# Shaping a nanobody against a Mesorhizobium VbhA domain protein

The target is an antitoxin VbhA domain-containing protein from Mesorhizobium, and the sequence used here may be just one domain of it. The binder is a 125-residue nanobody.

Target sequence: MMGKQLQQRYMRVTDEKSSFLRDVCKTLRREYGYPAGSEQAMGIANEILALFESGLTDEESLLDAYRRGKV

Starting nanobody: QVQLQESGGGLVQPGGSLRLSCAASGFTSSRVVVGWFRQAPGKEREFVAASLWNGDYTNYADSVKGRFTISTDNAKNTVYLQMNSLNSGDTAVYYCAAVELGRGSGGGFTPSHYWGQGTQVTVSS

Folding the sequences together gives this model.
């Protein structure tokens, strides 16, 4: 049930926007050293999607917002 | 606990101006985006404007660019939406919204979403 709702959410994003968001997440995952498929990588995806839906629609703003307060 | 409370809605004539306020409190991190959404009857809620809580980045829906300005006053824990050159297409309930991310060390991976109760803006002659 939970996975289907998350999948439906991602499928509402256009292919161009999905590719863009995946690239942002890959950049951050590699920056912080998280393995692909890890809980930490999923956490990045959840936060980036929330930021995008809140109105941050360019790479620099998404990266900047994600990085603020990270240790 | 995070609370968002909008105020400043009302009836205004076309071409007029209105300033919405959102009292925003209870955030536990600096990783916050605040913004405004609106919903007209029978329509889906749509994005209006967003700002980093403590930053200079802002973004606007195309339909409001040049007419609306989002701003924040962190000393007063308030988000504003200045709306100028209003037209009938701006009639809607306006919602203050926020996304709070976790802190880096020990922080959670699930963002928190918050919504206000909404304030009605009506543009009519």
């Amino acid at each position: 049930m939970m996975g289907k709702q998350l999948q439906q959410r991602y499928m509402r994003v256009t292919d161009e926007k999905s590719s863009f968001l995946r690239d942002v997440c890959k950049t951050l995952r590699r920056e912080y050293g998280y393995p692909a498929g890890s809980e930490q990588a999923m956490g990045i995806a959840n936060e980036i999607l929330a930021l995008f839906e809140s109105g941050l629609t360019d790479e620099e703003s998404l990266l900047d917002a994600y990085r603020r307060g990270k240790v | 606990q995070v609370q968002l409370q909008e105020s400043g809605g009302g009836l205004v004539q076309p071409g007029g101006s209105l300033r919405l306020s959102c009292a925003a409190s209870g955030f536990t991190s600096s990783r916050v985006v605040v913004g405004w959404f609106r919903q007209a009857p029978g329509k889906e809620r749509e994005f209006v404007a967003a700002s980093l809580w403590n930053g200079d980045y802002t973004n606007y829906a195309d339909s409001v660019k040049g007419r609306f300005t989002i701003s924040t006053d962190n000393a007063k824990n308030t988000v504003y939406l200045q709306m100028n050159s209003l037209n009938s297409g701006d009639t809607a309930v306006y919602y203050c919204a926020a996304v709070e991310l976790g802190r880096g060390s020990g922080g959670g991976f699930t963002p928190s979403h918050y919504w206000g109760q909404g304030t009605q803006v009506t543009v009519s002659s």

Numbering is sequential along each chain and follows no antibody scheme. All structures, and every judgment of whether a mutation helps, harms or preserves binding, are computed rather than measured.

The site is mostly helical. On the target, a stretch carrying E47, A50, L51, E53 and S54 leads through a loop at G55 to T57 into another carrying S61, D64, A65 and Y66, followed by a loop at R68 to K70.

The starting nanobody lays CDR3 along the first stretch and CDR2 along the second, while R31 in CDR1 forms a salt bridge with target E47. Each variant below mutates the nanobody and is compared with its parent, the best design so far, called the baseline.

## 1. S30->T/V33->I/Y57->F

The variant S30->T/V33->I/Y57->F is predicted to bind far more weakly than the baseline. In the parent, binder S30 grazes the target, V33 rests against target L51, S54 and L56, and binder Y57 hydrogen bonds to target D58. Isoleucine adds bulk and phenylalanine lacks a hydroxyl, but the variant has no reliable pose, and blame cannot be assigned.

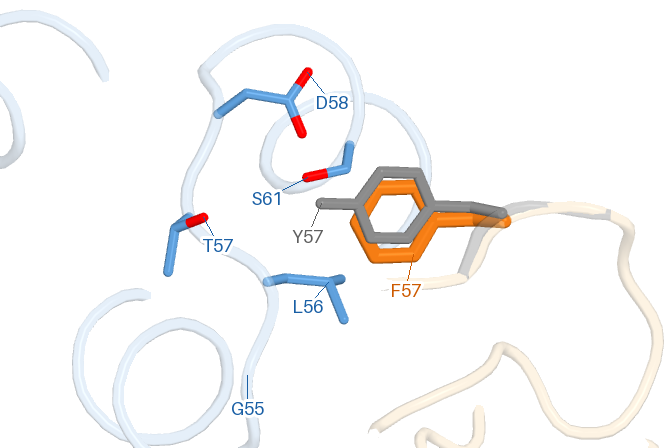
Y57->F overlaid on the baseline pose near target L56, D58 and S61, with the old side chain gray, the new one orange and target residues blue. Each close-up shows one of several predicted models, with close polar atoms joined by dashes; only those that persist from model to model count as bonds in the text.

## 2. R103->S

With R103->S, predicted binding comes out about equal to the baseline. The arginine only brushes target G69, and serine makes no lasting contact. Elsewhere, binder L52 gains contact with target R68, while binder F109 leaves target Q40 and G43. The long side chain seems dispensable, but the mutation is not kept.

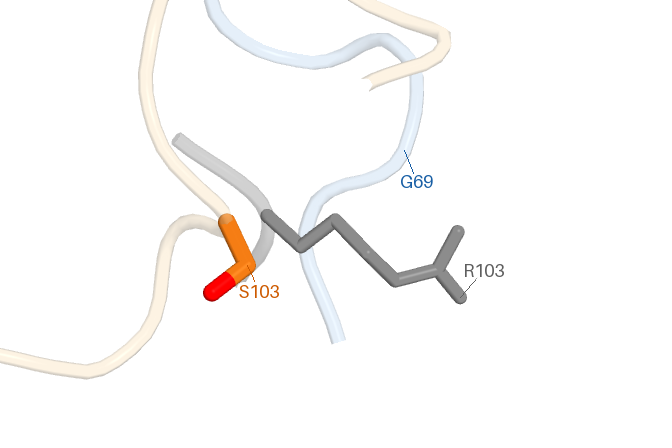
R103->S beside target G69.

## 3. P111->V

With P111->V in place, the target is expected to be engaged less well than by the baseline. This CDR3 proline lies against target N46, E47 and A50, whereas valine keeps only the last two. The ring probably fits the helix surface better, and its rigidity may also steady the loop.

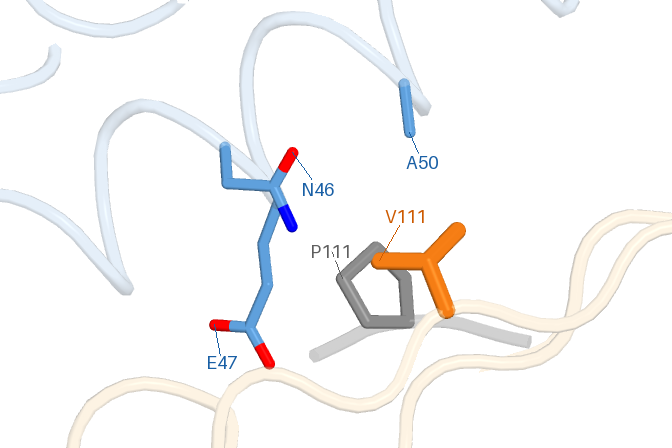
P111->V with target N46, E47 and A50.

## 4. V33->L

Predicted affinity after V33->L is sharply reduced. The CDR1 valine sits on the largely hydrophobic patch of target L51, S54 and L56, and with leucine the nanobody cannot be placed with confidence. Since leucine is also hydrophobic, its extra length or different branching is the likely problem.

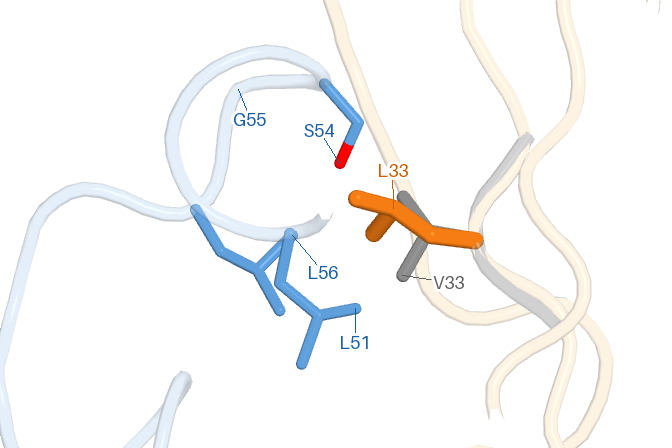
V33->L overlaid on the baseline pose, with target L51, S54 and L56.

## 5. Y57->S/R103->G/H113->K

The variant Y57->S/R103->G/H113->K is predicted to bind more strongly and becomes the baseline. In CDR3, lysine 113 keeps histidine's contact with target A50 and adds a salt bridge to target E53, despite approaching the target's positive R9. In CDR2, serine 57 gives up tyrosine's contacts with target L56 and D58, stays against S61 and hydrogen bonds to D64. Binder position 103 remains peripheral.

The new polar pairings plausibly explain the gain, although no mutation is tested alone here.

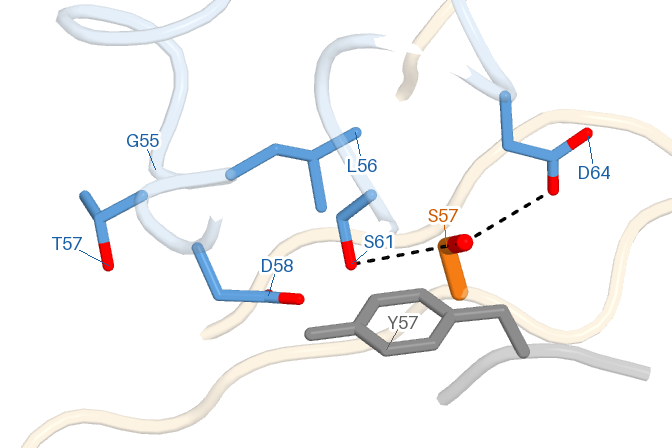
Y57->S among target L56, D58, S61 and D64.

## 6. L52->F

With L52->F, computed binding comes out weaker than for the baseline. Both side chains at this CDR2 position touch target D64, A65 and R68. Some packing is gained elsewhere, but binder V33 loses target L56, binder A50 loses target G55, and binder N54 loses a backbone hydrogen bond to target R68. The larger ring may nudge the nanobody into a poorer fit.

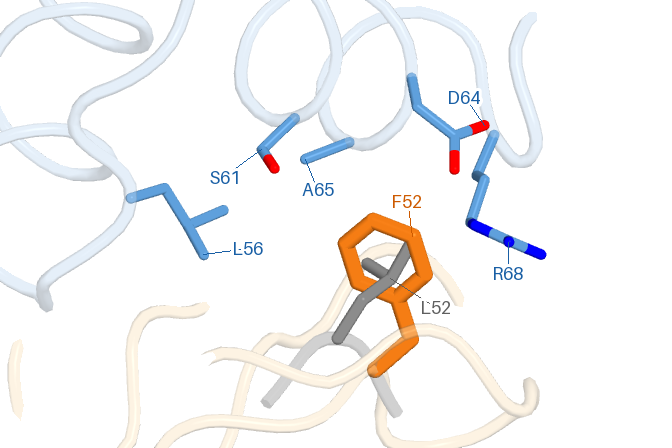
L52->F facing target D64, A65 and R68.

## 7. W53->E/G104->W/P111->H

With W53->E/G104->W/P111->H in place, modelled engagement is far worse than the baseline's. Beforehand, binder W53 skims target R68, binder G104 makes a backbone hydrogen bond to target K70, and binder P111 lies on the helix. No dependable pose remains. Losing the proline already hurt in variant 3, but either of the other mutations could contribute.

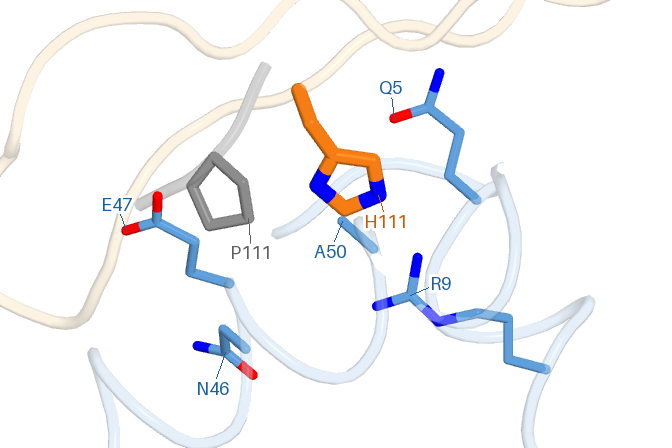
P111->H near target R9, N46, E47 and A50.

## 8. D56->G

Predicted affinity after D56->G improves, and this variant becomes the baseline. The CDR2 aspartate has no persistent target contact, and glycine only grazes target D64 and R68. Next door, however, binder S57 gains a backbone hydrogen bond to target D64, and framework F37 meets target S54, although binder R31 and N54 lose contacts with target R68. Glycine may let the loop settle, or it may help by removing a negative charge near target D64.

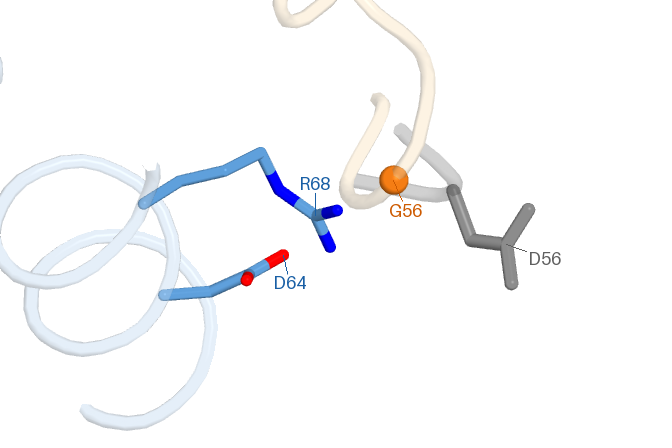
D56->G beside target D64 and R68.

## 9. V33->F

The V33->F variant is predicted to bind far more weakly than the baseline. Valine nestles against target L51 and L56, while the phenylalanine variant finds no convincing pose. Together with variant 4, this suggests a space too tight for larger hydrophobic side chains.

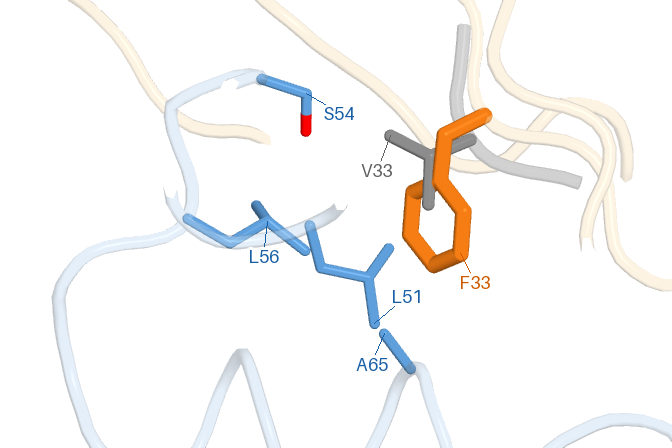
V33->F with target L51, S54, L56 and A65.

## 10. V99->P

With V99->P, modelled binding comes out much weaker than for the baseline. This valine, near the start of CDR3, contacts target S54, and the variant's placement is too uncertain to read. Proline removes a backbone hydrogen bond donor and restricts the chain, so it may distort the loop.

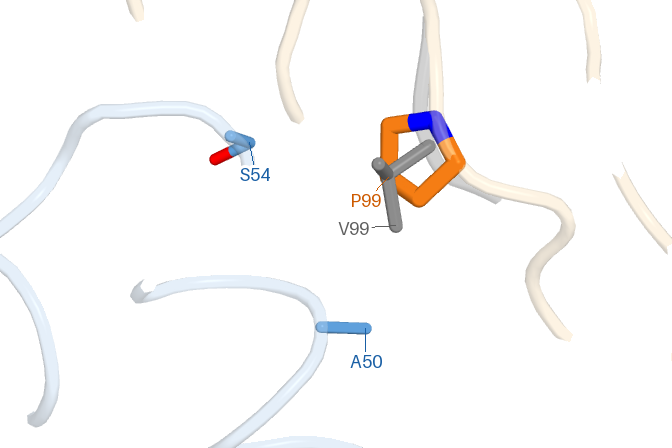
V99->P overlaid on the baseline pose, with target A50 and S54.

## 11. G56->Y

With G56->Y in place, the target is predicted to be engaged less well than by the baseline. Tyrosine finds no stable partner where glycine brushed target D64 and R68. Two backbone hydrogen bonds also disappear, from binder S57 to target D64 and from binder G108 to target E39. Glycine outperforms both a charged and an aromatic residue here, which points toward small size or backbone freedom as its advantage.

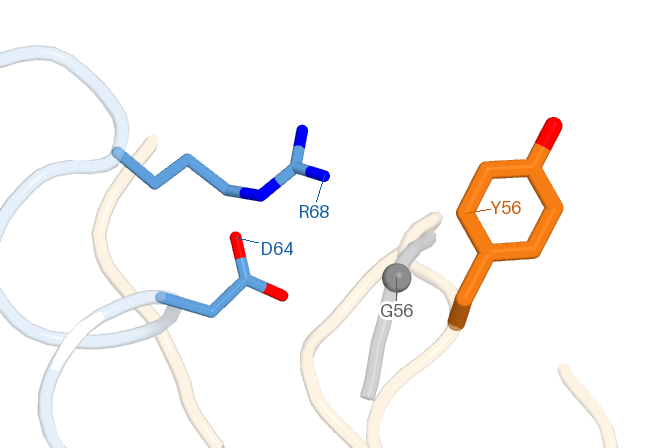
G56->Y near target D64 and R68.

## 12. S57->Y/G103->L/G108->K

Computed affinity after S57->Y/G103->L/G108->K is reduced. The restored tyrosine regains target L56 but forfeits serine's hydrogen bonds to target D64. In CDR3, leucine 103 hardly reaches the target, and lysine 108 loses glycine's backbone bond to target E39 without replacing it. Either loss could matter, and the effects cannot be separated.

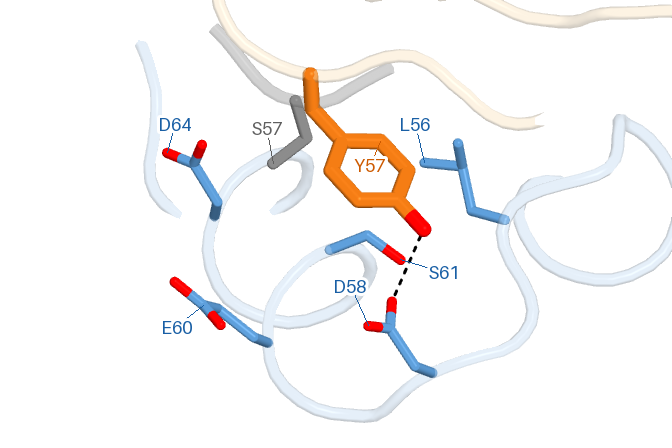
S57->Y among target L56, D58, S61 and D64.

## 13. L52->Y/L101->I/G107->S

The variant L52->Y/L101->I/G107->S is expected to bind far more weakly than the baseline. It yields no trustworthy pose. Tyrosine repeats the aromatic bulk that fared poorly at binder position 52 in variant 6. Isoleucine also reshapes a side chain lying on target E47 and L51, and serine replaces a glycine skirting target E39, Q40 and G43, so the cause stays open.

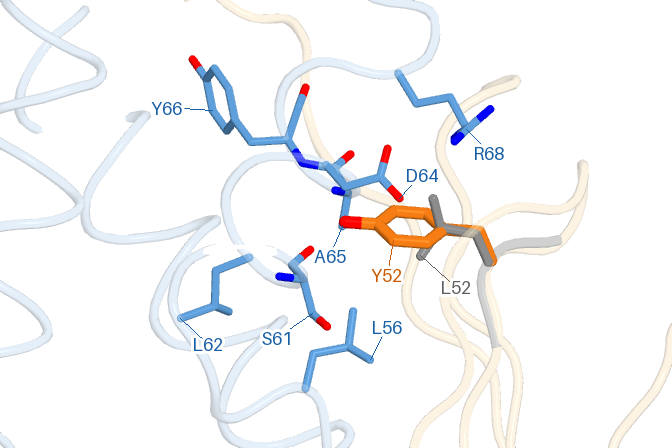
L52->Y overlaid on the baseline pose, near target D64, A65 and R68.

## 14. L52->E

With L52->E, predicted binding comes out stronger, giving a new baseline. Glutamate preserves leucine's packing against target D64 and A65 and adds a salt bridge to target R68. That pairing apparently outweighs the nearby negative charge of target D64, as well as the loss of hydrogen bonds from binder S57 to target D64 and from binder G108 to target E39. Those bonds therefore look less essential than variants 11 and 12 might suggest.

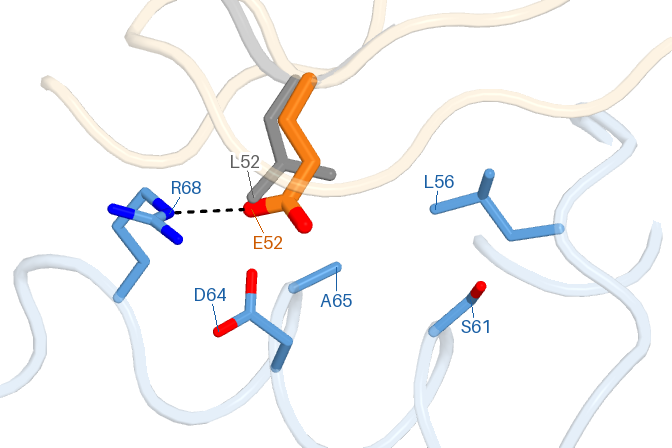
L52->E facing target D64, A65 and R68.

## 15. G55->D

With G55->D in place, computed engagement is far poorer than the baseline's. This CDR2 glycine lightly touches target R68, so an acid might seem attractive, yet no reliable complex emerges. The contacts do not explain the drop. The turn may need glycine's flexibility, or another negative charge may be unwelcome near binder E52 and target D64.

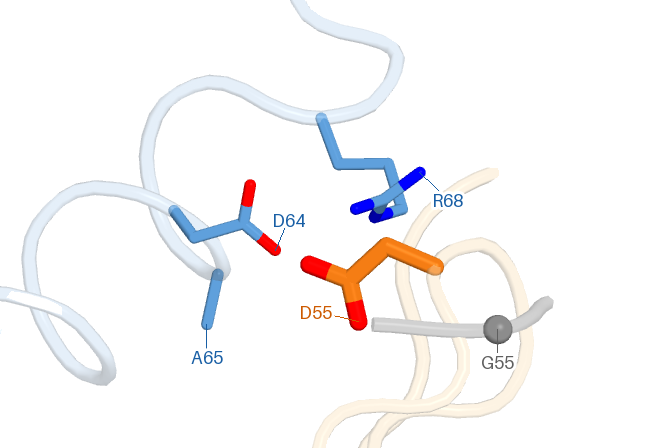
G55->D overlaid on the baseline pose, with target D64, A65 and R68.

## 16. R31->Y/N54->W/S57->G

Predicted affinity after R31->Y/N54->W/S57->G falls steeply. Replacing binder R31 removes the side chain that pairs with target E47 and hydrogen bonds to the backbone of target Y66. Tryptophan adds bulk near target R68, and glycine removes the serine that bonds to target S61. The lost salt bridge is a reasonable suspect, but it is not isolated, and the new pose is uncertain.

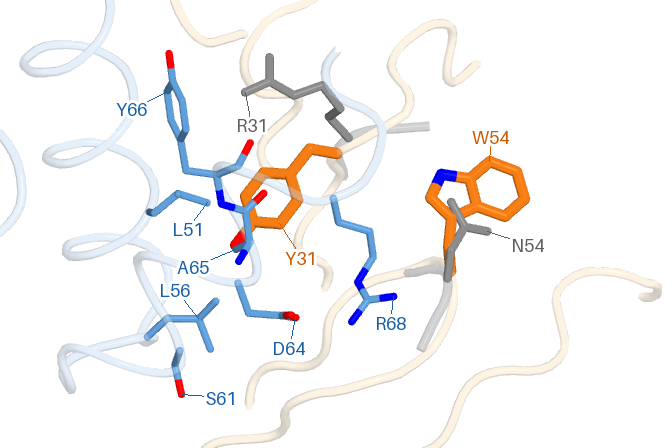
R31->Y/N54->W overlaid on the baseline pose, near target L51, D64, Y66 and R68.

## 17. E52->R/G102->R/K113->F

The variant E52->R/G102->R/K113->F is modelled as binding much more weakly than the baseline. It removes the salt bridge partners of target R68 and E53, and puts a long side chain on a glycine whose backbone bonds to target E47. Without a credible pose, repulsion, lost pairing and crowding all remain possible causes.

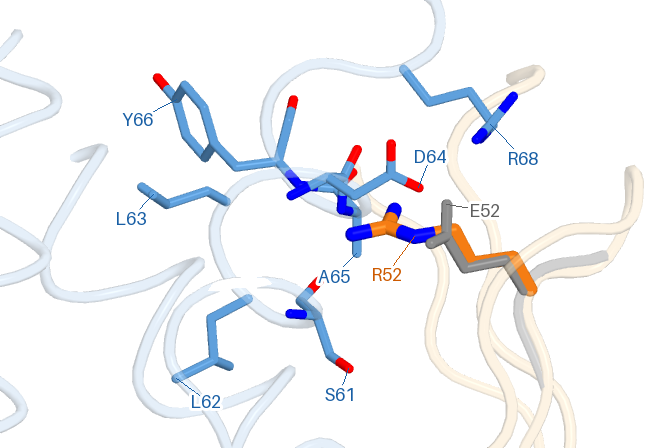
E52->R overlaid on the baseline pose, near target D64, A65 and R68.

## 18. G56->Y/L101->K/G108->L

With G56->Y/L101->K/G108->L, predicted binding comes out far weaker than for the baseline. Tyrosine 56 was already unfavorable alone. Lysine could in principle pair with target E47, but it replaces a leucine that also covers hydrophobic target L51, and binder position 108 loses flexibility near target E39 and G43. The complex is too uncertain to show which matters most.

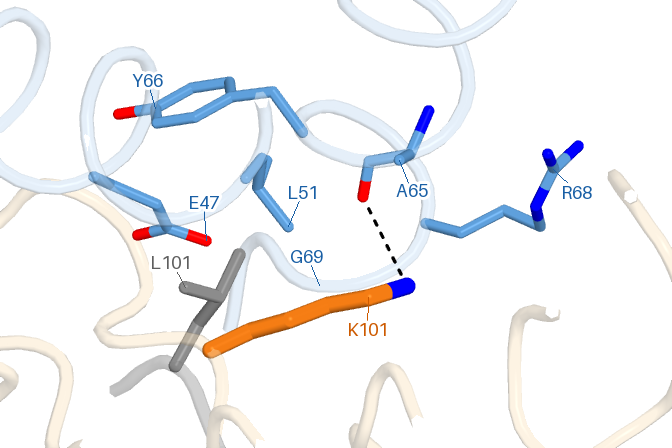
L101->K near target E47, L51 and Y66.

## The best design and what the target wants

Variant 14 is the best overall, with predicted binding far better than the starting nanobody's. It carries L52->E/D56->G/Y57->S/R103->G/H113->K, and its interface is modelled with confidence.

Final nanobody: QVQLQESGGGLVQPGGSLRLSCAASGFTSSRVVVGWFRQAPGKEREFVAASEWNGGSTNYADSVKGRFTISTDNAKNTVYLQMNSLNSGDTAVYYCAAVELGGGSGGGFTPSKYWGQGTQVTVSS

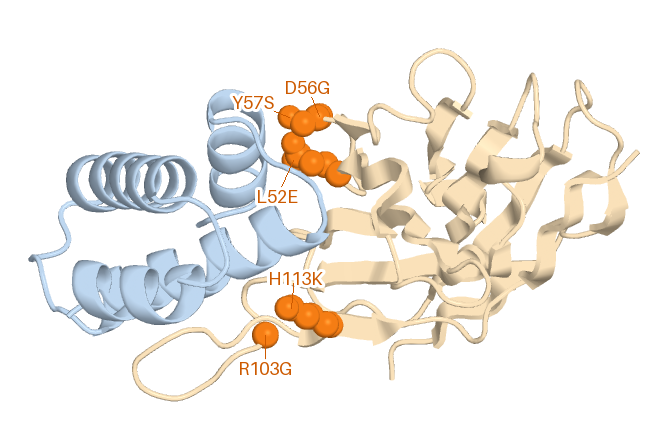
The whole final complex, with the target pale blue, the binder pale orange and side chains that differ from the start as orange spheres.

The predictions favor a closely fitted hydrophobic center bordered by complementary charges. Binder V33, V99, L101 and P111 cover the surface around target A50, L51, S54 and L56, while binder F37, F47, A50 and N59 meet target S54 and G55. Around them, binder R31, E52 and K113 pair with target E47, R68 and E53, respectively. Of those three, only the glutamate's benefit is shown by a single mutation.

Small residues are favored in the binder's CDR2 turn: glycine at 55 and 56 and, on evidence from combined mutations only, serine at 57. Binder G102 offers a backbone hydrogen bond to target E47, whereas position 103 appears tolerant. The predictions argue against enlarging binder V33, placing an aromatic ring at 52 or 56, putting aspartate at 55, introducing proline at 99 or giving up the proline at 111.